Target, a bacterial PIN domain-containing protein: MRVVLDTNILVAASRSNKGASYRLLQLIPDKRFQICLSMPLYLEYLDVLARVEHQLTGVSEQQVVGTVRYLTSQAHLQEIYFHWRPFLPDSEDDMILELTVAAQATRIITFNLKDFRGVEQFGIVAVKPRDFLVEIGEIK

Starting nanobody (VHH): QLQLVESGGGLVQAGGSLRLSCTASGSASFLGWFRQGPGKEREFVAVISVSSGFTYYVDSVKGRFTISRDNAKNTLYLQMNSLKSEDTAVYYCAAFVFAQPISEYWGKGTRVTVSS

Predicted complex (target, then binder):
């Protein structure tokens, strides 16, 4: 299935190797799911991870670039051909939803479920990373 | 092997306008503008899809800056209106081949100084 990762998943995975976000990224590539990227989301990933690099000892620019390059090498790269009308309160969340619709993805993986209320009308389910791992049978 | 050459930088008074140009040798999926202000990291300004023409802007420039492209000349433009001192930066043209792996190409930059 196609999924879209909210940026907070990347932040959580970079800050701890003990959580569901880290385990989820370690599965890639995996036949059960493929992550999707648009150009705006790719740029957001670079920006967010560069900020995390400044906050964490031992994380280098090379590690940030390498992580993003790896994720993009395994992603479905999606161009957006339509104007997305604002639907969600936050324009950054609308960027994620527009990608999810355009890529025909069915899951948004995020810690902030309330930010994606109403996406079910598009056939999309917002899920936390741990609940996604349960859904695909990776954990109990 | 994509080469990018910026031009049009200069000194301009606050509230003024300036148009930057970038000529590209080759094809890309996206063309864009980034900038680096004094003592700051390089930041995204605007990007345009070559295939669809859709544009994306950083919030701080929305309504003031317009990215556009001349297909016949393979030239990227940034029209900058209502300039502020905070817009002072070196502006970089960028090209992205949105494929696996994503390739990024950068110009050498053109300086914009906004005086009060």
């Amino acid at each position: 299935m196609r999924v879209v990762l909210d940026t907070n998943i990347l932040v959580a995975a970079s800050r701890s190797n003990k959580g569901a976000s880290y385990r989820l990224l370690q599965l890639i590539p995996d036949k059960r799911f493929q992550i999707c990227l648009s150009m705006p989301l790719y740029l957001e990933y670079l920006d967010v991870l560069a900020r995390v690099e400044h906050q964490l000892t031992g994380v280098s620019e090379q590690q940030v670039v390498g992580t993003v390059r790896y994720l993009t090498s395994q992603a479905h790269l999606q161009e957006i051909y339509f104007h997305w009308r604002p639907f969600l309160p936050d324009s950054e969340d609308d960027m994620i939803l527009e990608l999810t619709v355009a890529a025909q993805a069915t899951r948004i993986i995020t810690f902030n479920l309330k930010d994606f209320r109403g996406v079910e009308q598009f056939g999309i389910v917002a899920v936390k990373p741990r609940d996604f791992l349960v859904e695909i049978g990776e954990i109990k | 092997q994509l080469q990018l050459v910026e031009s049009g930088g200069g000194l301009v008074q606050a509230g003024g306008s300036l148009r930057l140009s970038c000529t590209a040798s080759g094809s890309a999926s996206f063309l864009g503008w980034f900038r680096q202000g004094p003592g700051k990291e390089r930041e995204f300004v605007a990007v345009i899809s070559v295939s669809s023409g859709f544009t994306y802007y950083v919030d701080s420039v929305k309504g003031r800056f317009t990215i556009s492209r001349d297909n016949a000349k393979n030239t990227l433009y940034l029209q900058m209106n209502s300039l502020k001192s905070e817009d002072t930066a070196v502006y970089y043209c960028a090209a992205f081949v949105f494929a696996q792996p994503i390739s990024e190409y950068w110009g050498k930059g053109t300086r914009v100084t906004v005086s009060s």

The site joined the target's helical residues M39, P40, Y42 and L43 to a second helix carrying T72 and S73 and the following loop, through H83. Numbering is sequential along each chain rather than by an antibody scheme. All structures and effects were computed, not measured experimentally. Each round modified the template, meaning the best design so far.

## Round 1: S51→R + I102→T

Predicted binding was far weaker with S51→R + I102→T. Binder S51 had hydrogen-bonded to target E79, while I102 lay against target Y42 and T72. The variant could not be placed reliably, and neither substitution could be blamed alone.

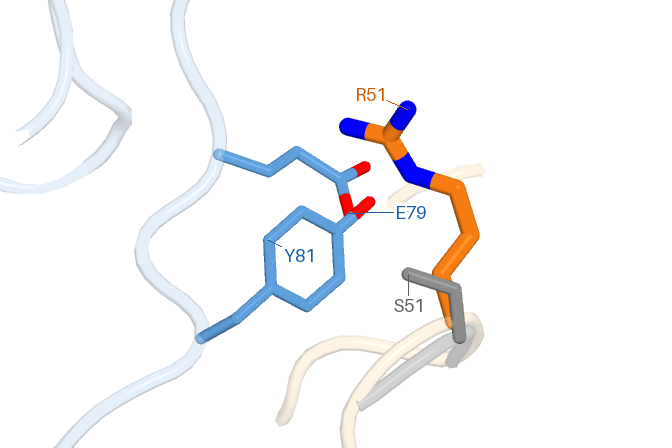
S51→R overlaid on the template's pose near target E79 and Y81, with the old side chain gray, the new one orange and target residues blue. Only one of the repeated predictions is pictured each time, with dashes for its possible hydrogen bonds; a bond that most other predictions lack is treated as absent in the text.

## Round 2: F96→W

F96→W left predicted affinity about the same. The larger ring kept the contact with target M39 and also reached L43, apparently without net benefit, so the template retained phenylalanine.

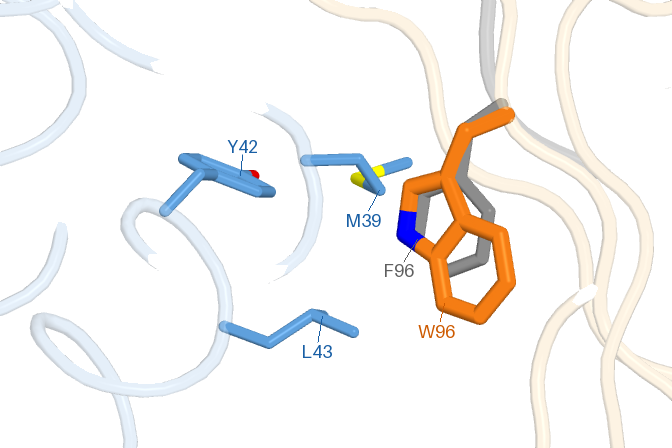
F96→W beside target M39, Y42 and L43.

## Round 3: Q100→M

Q100→M made a much poorer predicted binder. Glutamine had hydrogen-bonded to the target backbone at T72, S73 and A75. Methionine is similar in length but lacks the amide, which may explain why no dependable pose emerged.

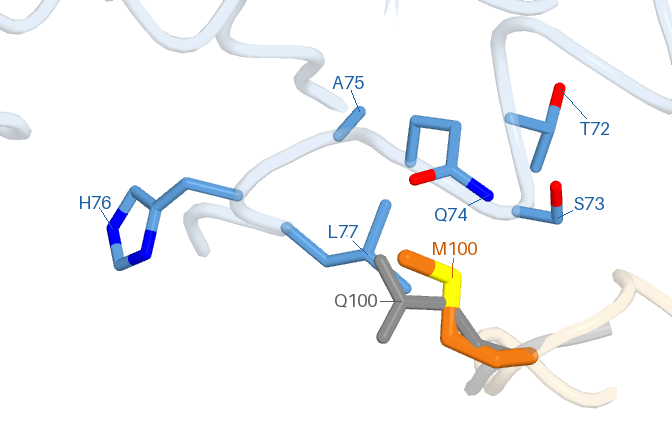
Q100→M beside the target stretch from T72 to L77.

## Round 4: I102→Y

Computed binding went up with I102→Y, which entered the template. Where isoleucine had only rested against target Y42 and T72, tyrosine hydrogen-bonded to Y42 and touched T72 and L77. A ring bearing a hydroxyl seemed to suit this partly polar surface.

Elsewhere, binder E104 gained a salt bridge to target R69, and binder F98 and E41 reached target L37 and E61, respectively. Binder Q100 lost touch with target L77.

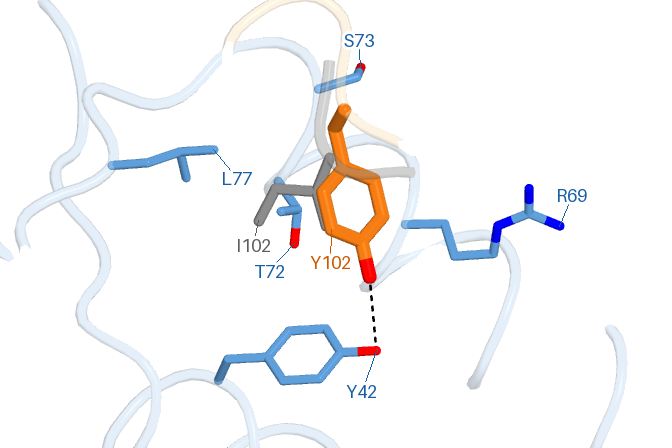
I102→Y near target Y42, T72 and L77, with the previous binder overlaid on the new pose.

## Round 5: Q100→K

Predicted affinity was far lower after Q100→K, and the binder's placement became uncertain. Glutamine had bonded to the backbone of target S73 and A75. Lysine's charged tip can donate hydrogen bonds but cannot accept them, and was probably a poor match for that backbone.

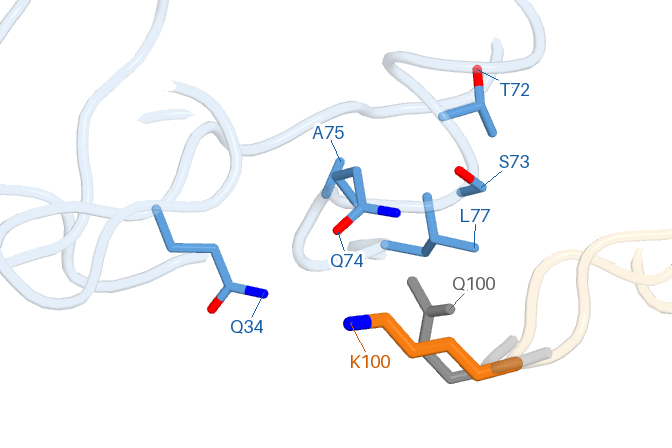
Q100→K near target T72, S73, A75 and L77.

## Round 6: S29→T + A99→T

S29→T + A99→T gave a better predicted binder, and both were carried forward. Binder position 29 went from grazing target E79 to having no consistent partner, while position 99 only brushed target L77 before and after. These contacts did not explain the gain, and neither substitution was tested alone.

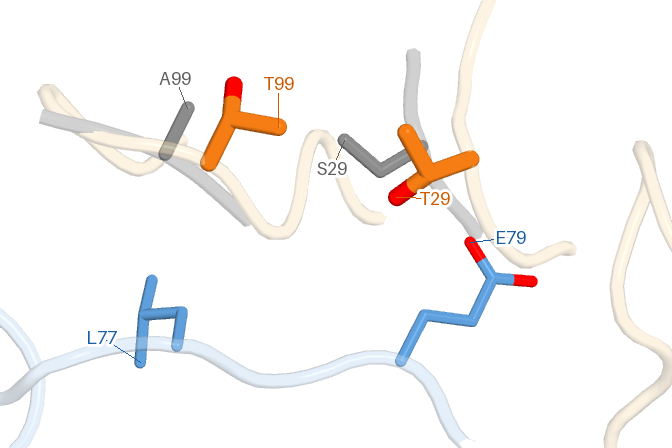
S29→T + A99→T with target L77 and E79.

## Round 7: Q100→K

On the updated template, Q100→K again made predicted binding much weaker. Lysine kept a hydrogen bond to the backbone of target A75, but lost glutamine's bonds to T72 and S73 and its packing against S73 and L77. Binder F96 also lost contact with target Y42. The amide appeared to span this backbone in a way lysine could not.

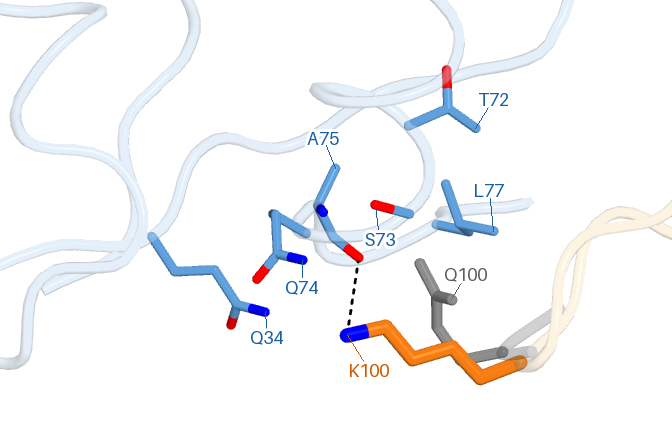
Q100→K alongside target T72, S73, A75 and L77.

## Round 8: Y102→S

Y102→S sent computed binding sharply down. The tyrosine had covered target T72 and L77, whereas the serine variant had no trustworthy pose. Serine offered a hydroxyl too, but presumably lacked the ring's reach and surface.

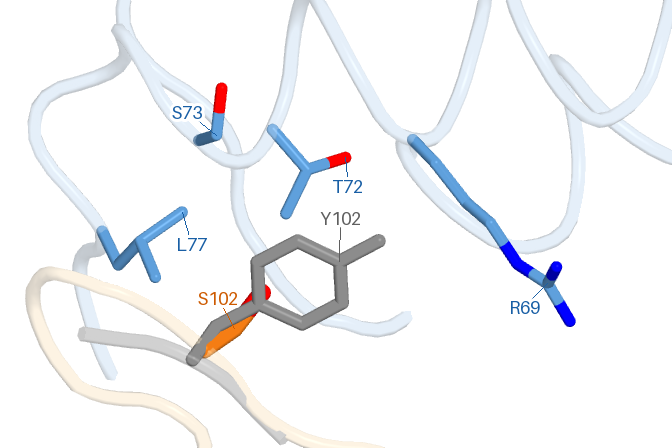
Y102→S overlaid on the template's pose near target R69, T72 and L77.

## Round 9: F96→L

The F96→L variant was a far poorer predicted binder. Phenylalanine had sat against target M39 and Y42, and leucine yielded no reliable complex. Since tryptophan had been tolerated, the position seemed to need a broad aromatic face as well as hydrophobicity.

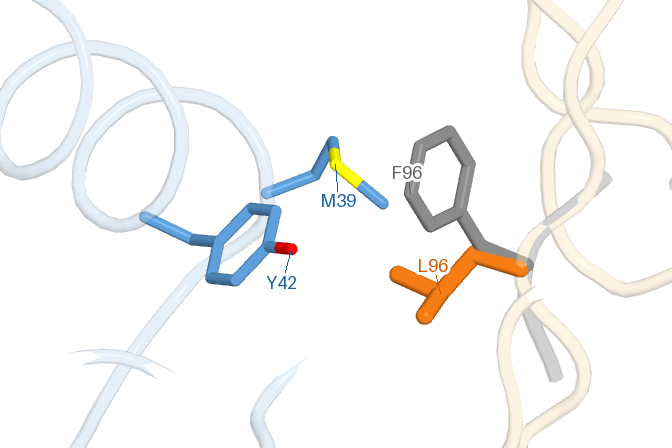
F96→L overlaid on the template's pose beside target M39 and Y42.

## Round 10: E104→W

With E104→W, predicted affinity was much lower. Glutamate had formed a hydrogen bond with target Y42 and a salt bridge with target R69. Bulky, neutral tryptophan could not supply that charge pairing, a plausible reason its pose was unresolved.

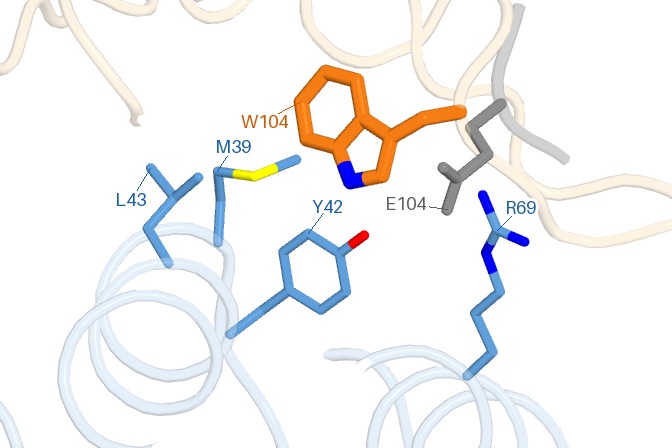
E104→W overlaid on the template's pose near target Y42 and R69.

## Round 11: Y56→L

Y56→L weakened predicted binding. Leucine still touched target P40, as tyrosine had, but binder F54 lost target Y81 and F82. A hydrogen bond gained between binder E41 and target H54 evidently did not compensate. The tyrosine may have helped hold its neighbor against the target loop.

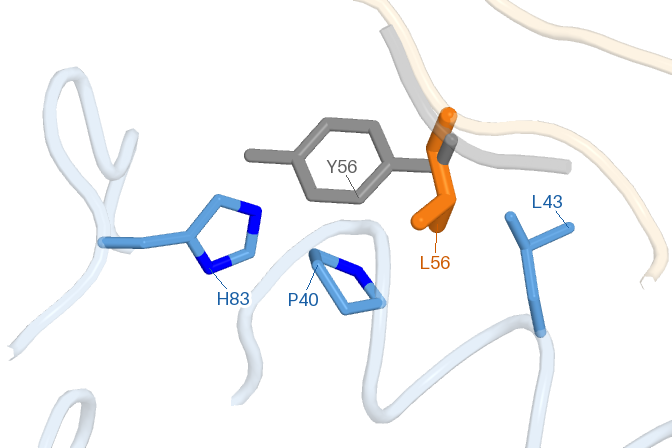
Y56→L with target P40, L43 and H83.

## Round 12: F98→I + Q100→V

Computed binding fell steeply with F98→I + Q100→V, leaving no credible pose. Binder F98 had nestled among target L37, S38, M39, Y42 and L77, while Q100 bonded to the target backbone. The branched aliphatic replacements removed both ring and amide, and either loss could have mattered.

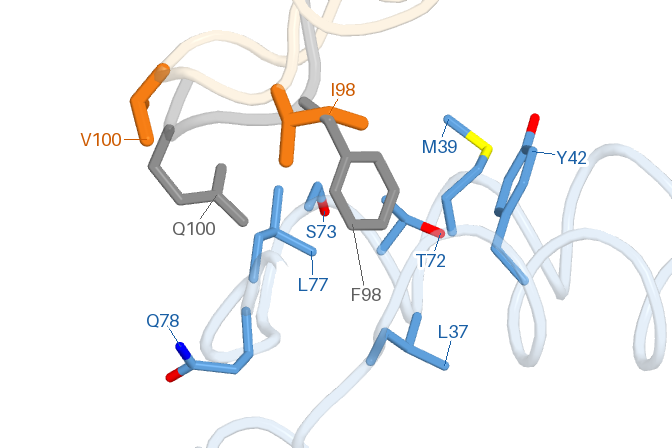
F98→I + Q100→V overlaid on the template's pose near target M39, Y42, S73 and L77.

## Round 13: Y56→F + F98→N

Y56→F + F98→N produced a much poorer predicted binder that could not be positioned with confidence. Binder position 56, previously against target P40, lost only a hydroxyl. Position 98 became small and polar where it had met target L37, M39 and L77. That seemed the likelier cause, although it was not isolated.

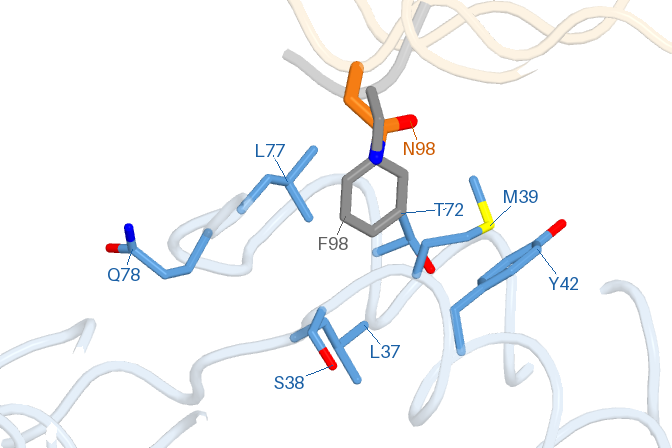
F98→N overlaid on the template's pose among target L37, M39, Y42 and L77.

## Round 14: F98→W

Predicted binding was stronger with F98→W, and this variant became the template. Tryptophan kept phenylalanine's contacts, extended to target T72 and Q78, and hydrogen-bonded to the backbone of target L37 and Q78. The indole probably filled the space more fully while offering an NH donor that phenylalanine lacks. Binder T29 also settled against target E79.

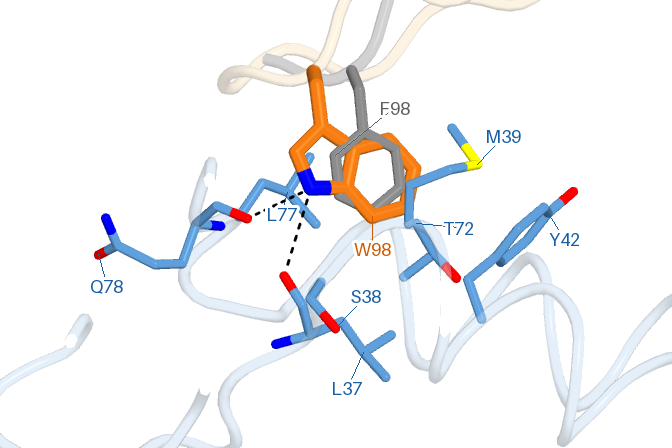
F98→W among target L37, M39, Y42, T72, L77 and Q78.

## Round 15: Q100→P

Q100→P lowered predicted affinity greatly. Glutamine's bonds to target T72, S73 and A75 vanished, and proline found no lasting contact. Binder W98 also lost its bond to target L37, while binder T29 and E41 parted from target E79 and E61. Proline's rigid backbone may have distorted the binding loop.

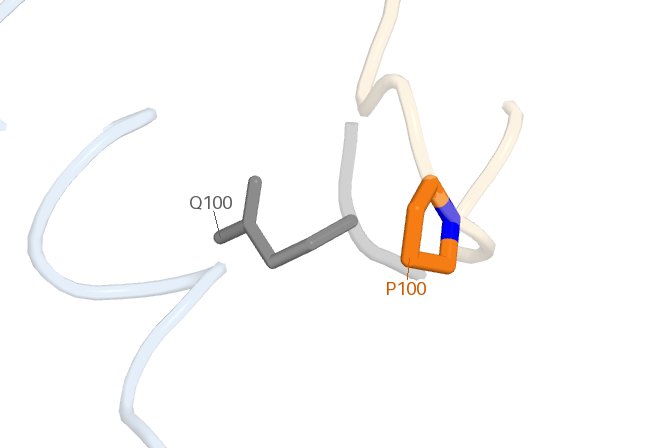
Q100→P, with the previous binder overlaid on the new pose and no target residue near enough to draw.

## Round 16: F30→W + Y102→I

After F30→W + Y102→I, predicted binding was far weaker. Binder W30 kept target M39 but lost E79. Binder I102 touched target Y42, T72 and L77 without tyrosine's hydrogen bond to Y42.

Binder P101 reached target R69, but the same T29, E41 and W98 interactions disappeared as in round 15. Round 4 suggested that removing the tyrosine contributed, though the share due to W30 remained unknown.

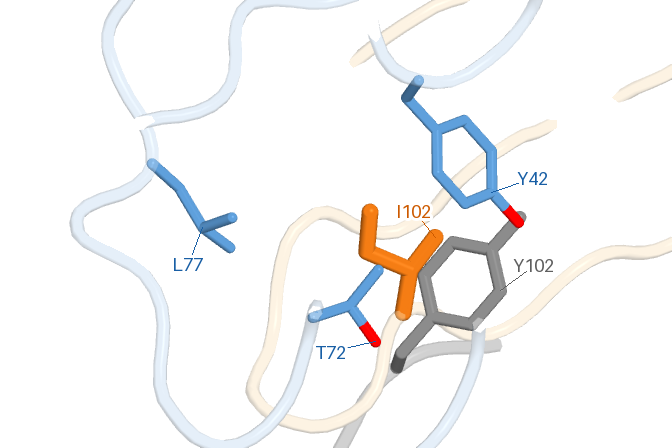
Y102→I near target Y42, T72 and L77, with the previous binder overlaid on the new pose.

## Round 17: Y56→L + F96→G

Y56→L + F96→G drove computed binding far down, with no convincing pose. The original rings had met target P40 and target M39 and Y42, respectively. Y56→L had already been unfavorable alone, and removing the side chain at binder position 96 probably compounded the loss.

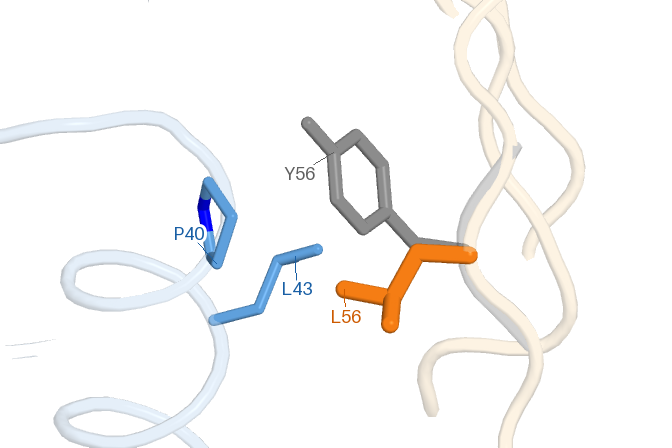
Y56→L overlaid on the template's pose near target P40 and L43.

## The final design

The best design came from round 14 and carried S29→T + F98→W + A99→T + I102→Y. It was a far better predicted binder than the start, with a confidently modelled interface.

Final sequence: QLQLVESGGGLVQAGGSLRLSCTASGSATFLGWFRQGPGKEREFVAVISVSSGFTYYVDSVKGRFTISRDNAKNTLYLQMNSLKSEDTAVYYCAAFVWTQPYSEYWGKGTRVTVSS

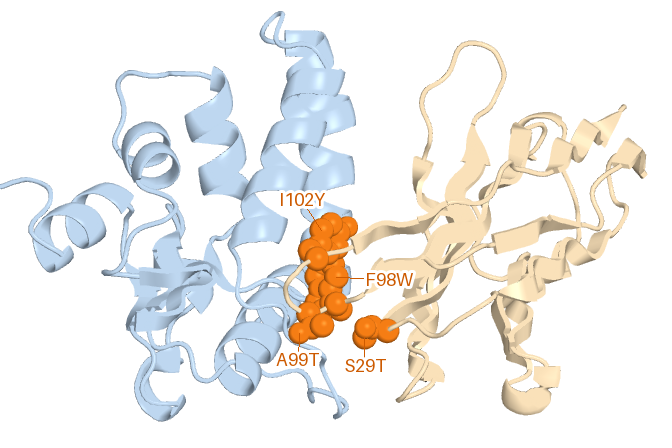
The whole final complex, with the target pale blue, the binder pale orange and side chains that differ from the start as orange spheres.

## What the predictions favored

The predictions favored aromatic packing combined with well-placed hydrogen bonds across binder positions 96 to 104. Tryptophan did best at 98, reaching the target backbone at L37 and Q78. Glutamine was preferred at 100, facing the backbone of target T72, S73 and A75. Tyrosine suited 102 beside target Y42, glutamate at 104 paired with target R69, and either phenylalanine or tryptophan served at 96 against target M39.

Around this core, binder Y56 outperformed leucine, while T29 and T99 were supported only as a pair. Binder F30, F34, F44, S51 and F54 also contacted the target but were never varied alone.

The predictions argued against replacing the amide at binder position 100, trading the charge at 104 for bulk, or exchanging the rings at 56, 96 and 102 for smaller or aliphatic side chains. The same probably held at 98, where smaller residues were tried only in paired substitutions.